# Tuning a minibinder against a DUF6504 protein

The target was a bacterial DUF6504 domain-containing protein, possibly a single domain of it. Its binding site lay across a set of β-strands and a neighbouring loop, where aromatic and aliphatic side chains mixed with glutamates.

Target sequence: MITEIDEPIKVGAVFGADCIGGKKIKPVWFAWKGRQYRIKEVTYTWTNKEGRAVIYYFSVTDSQNLYEIAYNTETMVWRLMAVEVEG

The starting minibinder, 93 residues long: MSIEDVKRLIREILELMDKPEEITEEEIKRIKKLKDELEIGVRENIPEGSELWAKLMNVAHIKDILYSEGRLSKRMRKQMVIDLKEALEELEQ

Predicted starting complex, target first:
């Protein structure tokens, strides 16, 4: 089941680190609703454009759920786009 | 492994993923084997650091944990199909 969220979040990321899909930004944790989530793995990445803004998307897991988080390279704001809790 | 093998592997993965039905457990096992072969083919034939390389390695590097947990996000599946179709079109030029 996919739950759409679309909320700003705080993300700890390593810049200059290799990430799948050729990204040089690797998220390692995010904070949402007073809870911190350790990202065990980035499972997929992609890029899209919204207007002129390049948006990096990351599918991530904490071993329980999949989360879709997005990084706007123009604003430097991260958002939690969706949570998927079942296969 | 040749560039023709890379194209064949992409087509085989697409046949399993580019459809309206849920991917069965047997199909996930097949995709897992195909992605391992795809990684080898990409490393042997596609220049490292290119956008094509990054796109194909992204697909090939989907971790076993995702497949072994039986989870393949519909959003992720859709994006993988787009990426594979784009890569195949580029390789066929």
């Amino acid at each position: 089941m996919i739950t759409e969220i679309d909320e700003p979040i705080k993300v700890g990321a390593v810049f200059g680190a290799d990430c799948i899909g050729g990204k040089k930004i690797k998220p390692v944790w995010f904070a949402w609703k007073g809870r911190q989530y350790r990202i065990k793995e980035v499972t997929y990445t992609w890029t899209n454009k919204e207007g002129r803004a390049v948006i990096y998307y990351f599918s991530v897991t904490d071993s329980q759920n999949l989360y879709e988080i997005a990084y706007n390279t123009e604003t430097m704001v991260w958002r939690l786009m969706a949570v998927e809790v079942e296969g | 492994m040749s560039i023709e093998d890379v194209k064949r592997l992409i087509r085989e993965i697409l046949e399993l993923m580019d459809k309206p039905e849920e991917i069965t457990e047997e199909e996930i096992k097949r995709i897992k084997k195909l992605k391992d072969e795809l990684e080898i083919g990409v490393r042997e034939n596609i220049p490292e650091g290119s956008e094509l390389w990054a796109k194909l390695m992204n697909v090939a590097h989907i971790k076993d944990i995702l497949y072994s947990e039986g989870r393949l996000s519909k959003r992720m599946r859709k994006q993988m199909v787009i990426d594979l179709k784009e890569a195949l079109e580029e390789l066929e030029q």

All structures and binding outcomes here were a computer model's predictions, not measurements. Each candidate mutated the working design, meaning the best-ranked binder up to that point.

## The binder's loop and flanking helices

The first candidate combined L to F at loop position 66 with S to A at position 73 in helix 4, and it ranked lower. The leucine had rested against the target's own L66, and the serine had hydrogen-bonded to target E84. The variant could not be placed reliably, and neither mutation could be singled out.

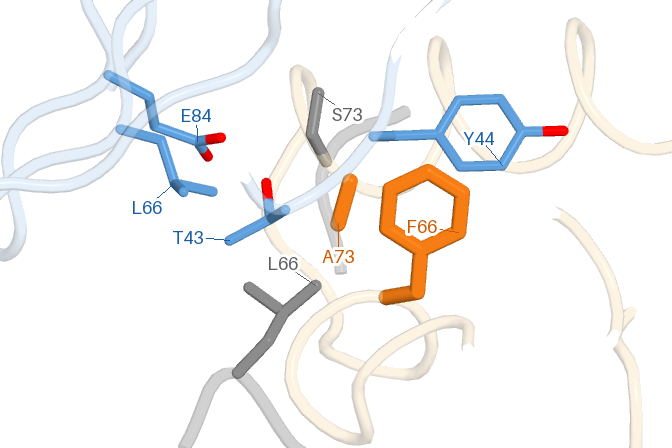
L to F at position 66 and S to A at position 73, with old side chains gray, new ones orange, and target T43, Y44, L66 and E84 blue. These views use one predicted model apiece and draw its polar contacts as dashes; the text counts only contacts that most of the models share.

L to H at position 72, in helix 4, was predicted to be tolerated. The leucine had lacked a steady partner, while the histidine grazed target E84, which also gained a hydrogen bond from the backbone of binder K74. With no clear advantage, the starting design stayed.

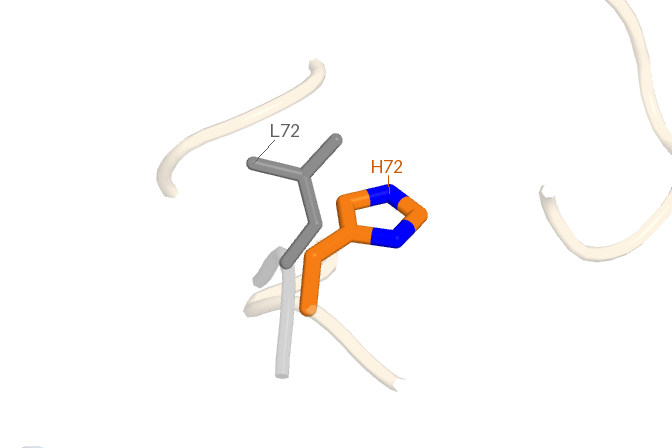
L to H at position 72, with no target residue near enough to draw.

K to G at loop position 63 was predicted to impair binding. The lysine had leaned on target E41, and the variant had no dependable pose. Losing the side chain or loosening the loop could have been responsible.

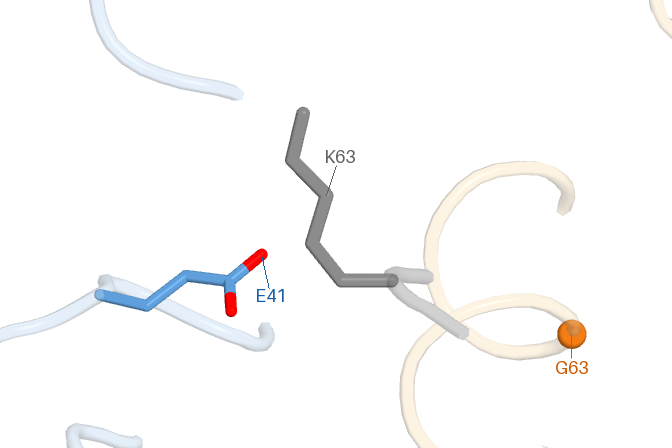
K to G at position 63 beside target E41, overlaid on the earlier pose.

## Around the target's aromatic patch

With N to A at position 58, in helix 3, the modelled interface improved greatly. The asparagine had touched target G21 and Y44 and hydrogen-bonded to T45, whereas alanine lay against Y44 without those bonds. The binder shifted: its K63 gained packing and a backbone-to-backbone hydrogen bond with target T43, and its Y67 reached target E86. The smaller side chain probably allowed a better overall fit. This became the working design.

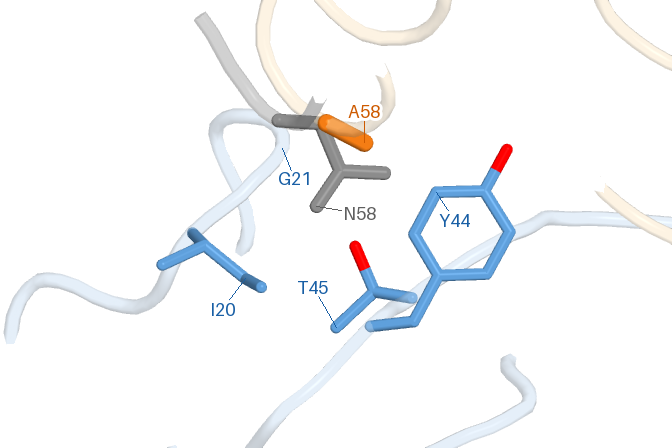
N to A at position 58, with target I20, G21, Y44 and T45.

A to N at position 54 in helix 3, together with L to R at position 66, ranked lower. The asparagine met target G21 more fully, while the arginine left target N65 and L66 for E84 and E86. Its salt bridge to E84 may not have repaid the lost hydrophobic contact, though the mutations were not separated.

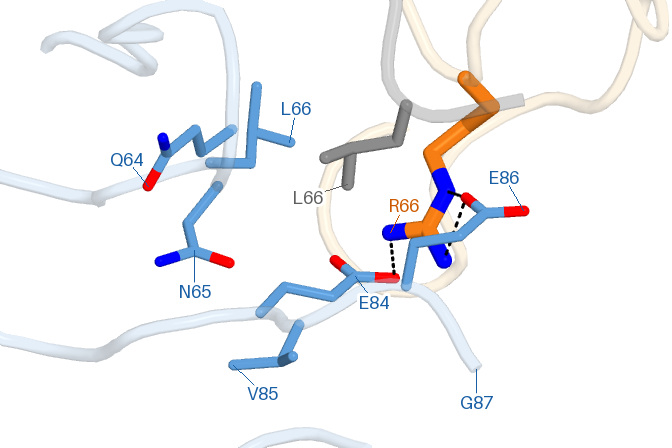
L to R at position 66, near target N65, L66, E84 and E86.

Three helix 4 mutations, Q to F at position 79, M to S at position 80 and D to M at position 83, were predicted to be severely damaging. The glutamine had hydrogen-bonded to target W46 and the aspartate to target Y44, which the original methionine only brushed. No trustworthy pose emerged, but the nonpolar replacements at 79 and 83 were poorly equipped to keep those bonds.

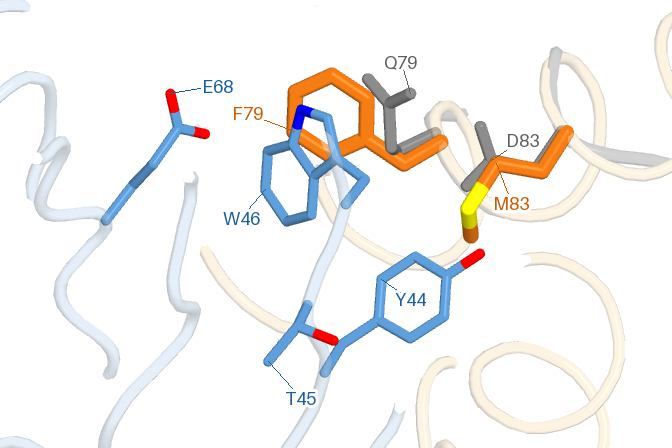
Q to F at position 79 and D to M at position 83, overlaid on the earlier pose by target Y44, T45, W46 and E68.

Pairing I to M at loop position 62 with M to V at position 80 was predicted to improve binding. Position 62 stayed against target Y44, and the valine engaged that ring more fully than its predecessor, although binder M76 lost target L66. A snugger hydrophobic fit around the tyrosine was a plausible reason, and both mutations were carried forward.

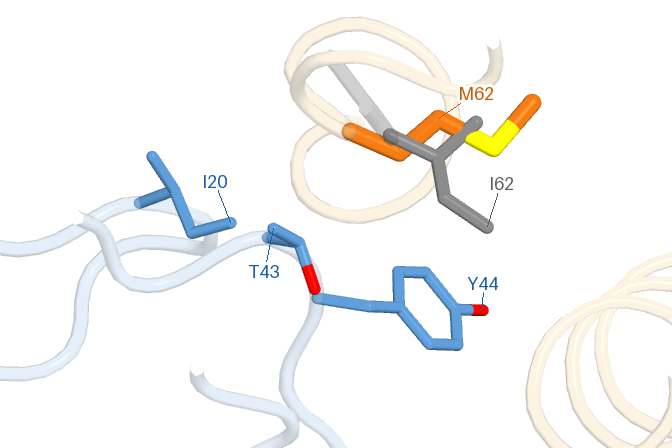
I to M at position 62, with target I20, T43 and Y44.

## The target's glutamates and their neighbours

The modelled interface deteriorated sharply with K to R at position 63 plus R to N at position 75, in helix 4. The new R63 formed a salt bridge to target E41. However, N75 gave up salt bridges to target E4 and E68 and contact with A82, suggesting that this acidic pair favored a long, positive side chain.

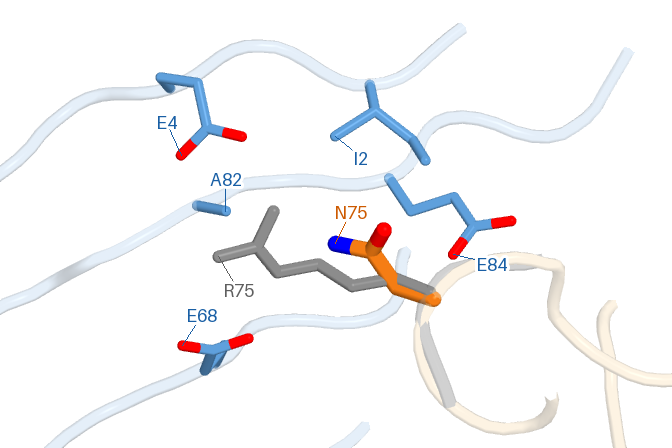
R to N at position 75, facing target I2, E4, E68, A82 and E84.

A candidate carrying H to Y at position 61 in helix 3, K to E at position 63 and Y to F at loop position 67 ranked lower. Both aromatic replacements kept their partners, target I20 and E86 respectively. The new glutamate sat close to target E41, making charge repulsion a likely contributor.

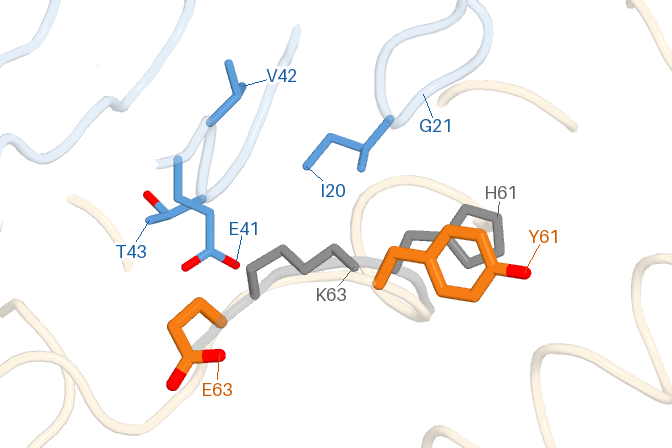
H to Y at position 61 and K to E at position 63, near target I20, E41 and T43.

Together, R to E at position 71, S to A at position 73 and M to V at position 76, all in helix 4, ranked higher. In a shifted pose, E71 lay against target I2 and bonded through its backbone to target E84, which lost its bond to the serine. V76 kept target Y44 and exchanged T43 for S59. Binder I65, L66 and L72 gained contacts with target T43, L66 and I2, respectively. Broader packing apparently outweighed the lost polar contacts, including a salt bridge to target K49, and all three mutations entered the working design.

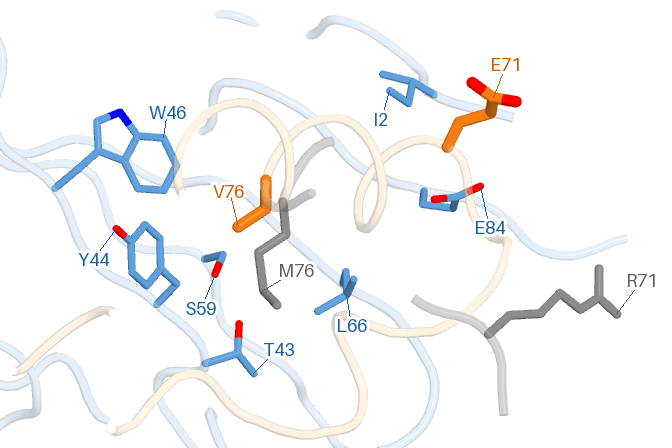
R to E at position 71 and M to V at position 76, with target I2, Y44, S59 and E84.

## Along the target's strands

A to T at position 58, M to V at position 62 and E to Y at position 71 were jointly predicted to impair binding greatly. Each kept its partners, target Y44 for the first two and I2 and E84 for the third. Elsewhere, binder H61 lost target I20, and binder L66 lost target T43 and L66. Two β-branched residues beside the target tyrosine might have displaced the loop, but the contacts did not settle the cause.

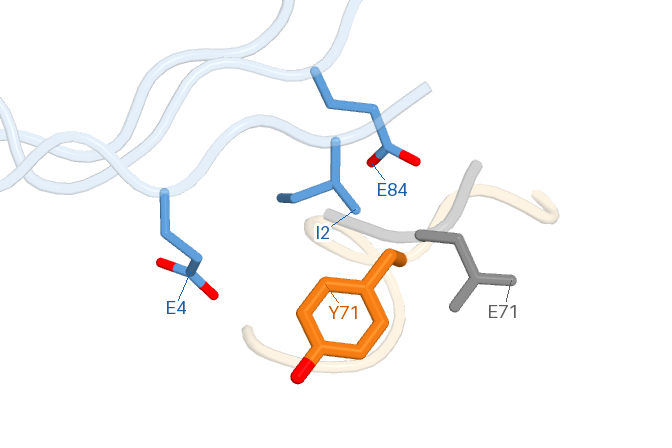
E to Y at position 71, with target I2, E4 and E84.

On its own, K to L at position 63 ranked far lower. Leucine made no lasting target contact, forfeiting the packing on target E41 and T43 and the backbone bond to T43. Binder L66 also lost its partners, so the lysine seemed to help seat the whole loop.

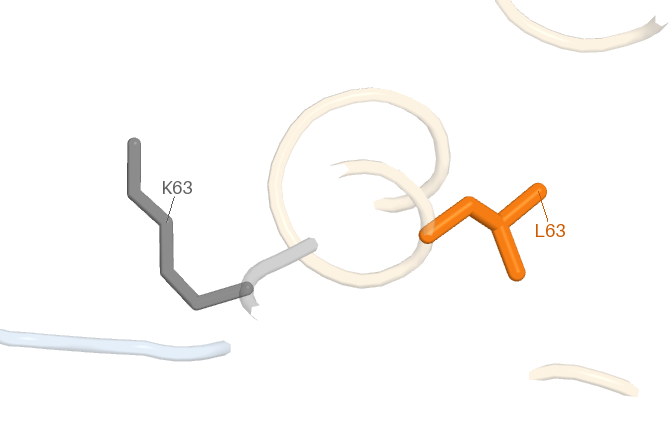
K to L at position 63, with the old binder overlaid on the new pose and no target residue within drawing range.

Combining K to F at position 63, G to N at loop position 70 and Q to Y at position 79 was predicted to be very damaging. N70 settled against target E84, and Y79 stayed on target W46. Phenylalanine, like leucine, lost the lysine's contacts, which made position 63 the leading suspect.

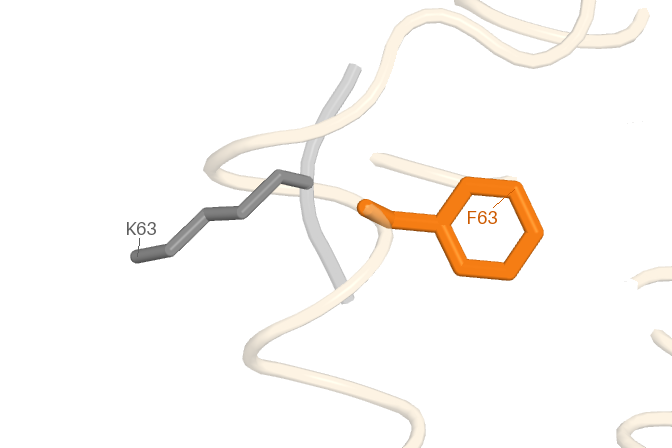
K to F at position 63, with the old binder superimposed on the new pose and no target residue close enough to show.

With E to A at position 71 and D to L at position 83, the modelled interface deteriorated markedly. Alanine preserved the contacts with target I2 and E84. Leucine touched target W46 but could not accept the hydrogen bond from target Y44, the likelier source of the decline.

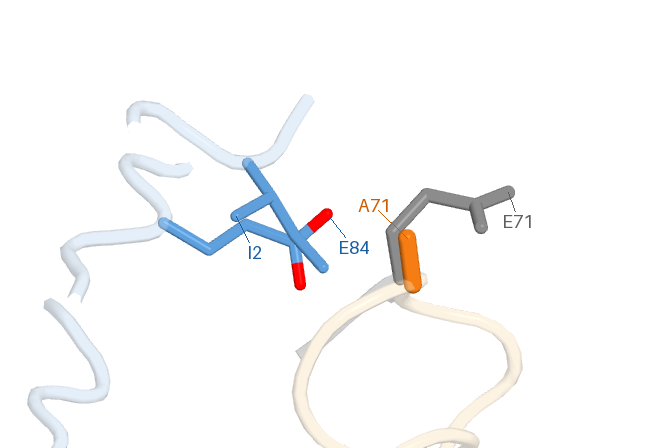
E to A at position 71, beside target I2 and E84.

W to F at position 53 in helix 3, A to D at position 54 and E to R at position 71 left the ranking essentially unchanged. F53 let go of target G22, D54 leaned further onto target G21, and R71 kept the glutamate's contacts despite its opposite charge. The effects were either small or offsetting, and the mutations were not kept.

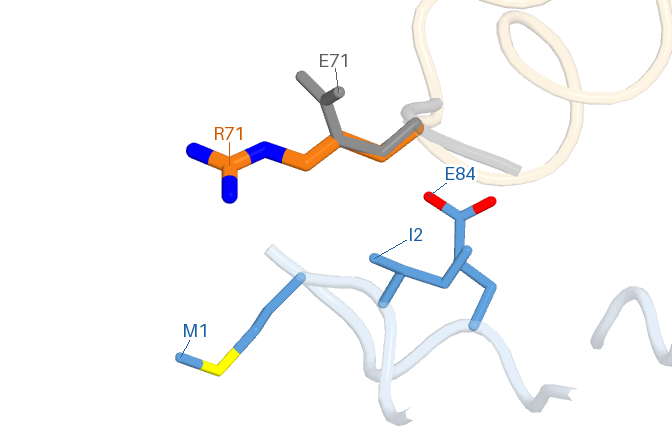
E to R at position 71, with target M1, I2 and E84.

K to R at position 63 alongside D to M at position 83 ranked much lower. Arginine retained the lysine's contacts, while methionine traded the hydrogen bond to target Y44 for packing on Y44 and W46. This again suggested that nonpolar contact could not replace the aspartate's bond, although arginine was never tested alone.

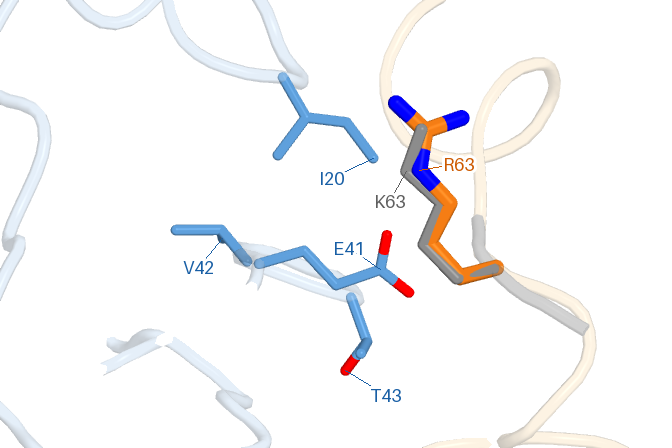
K to R at position 63, with target I20, E41, V42 and T43.

E to Q at position 71 was predicted to be tolerated, and the working design stood. Glutamine kept the contact with target I2 and the backbone bond to target E84, neither of which needed a charge.

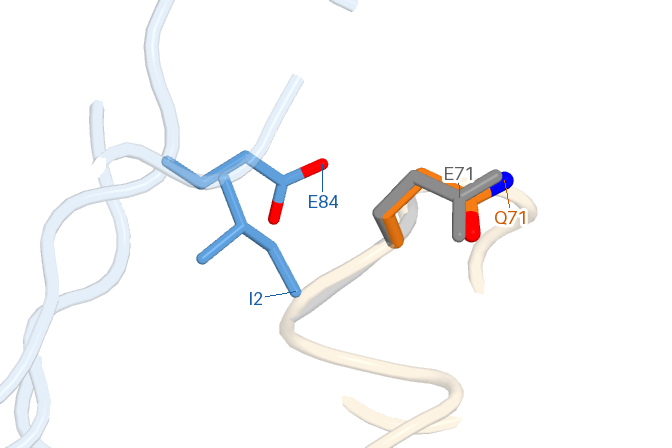
E to Q at position 71, next to target I2 and E84.

## The whole interface

The best design carried A58, M62, E71, A73, V76 and V80. It ranked far higher than the start, and its interface was predicted with confidence.

Its sequence: MSIEDVKRLIREILELMDKPEEITEEEIKRIKKLKDELEIGVRENIPEGSELWAKLMAVAHMKDILYSEGELAKRVRKQVVIDLKEALEELEQ

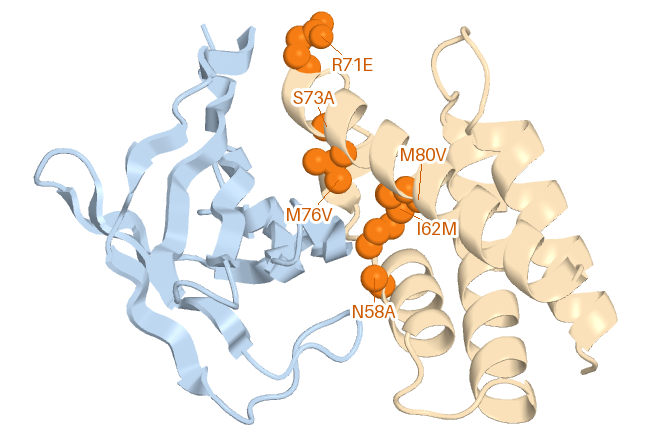
The final complex, with the target pale blue, the binder pale orange and side chains that differ from the start as orange spheres.

The predictions favored surrounding target Y44 with nonpolar side chains, supplied by binder A58, V59, M62, V76 and V80, while binder D83 hydrogen-bonded to it. Small alanine at position 58 was the only gain isolated to one mutation. Every candidate that made position 83 hydrophobic ranked far lower, though each carried other changes.

Around that centre, the predictions favored lysine at binder position 63 against target E41 and T43, where glycine and leucine each ranked lower on their own. Combined mutations also supported keeping leucine at binder position 66 and arginine at 75, opposite target E4 and E68. Binder position 71 bonded through its backbone and appeared indifferent to charge. The changes to avoid, on these predictions, were enlarging position 58, replacing the lysine at 63, and giving up the polar contacts at 75 and 83.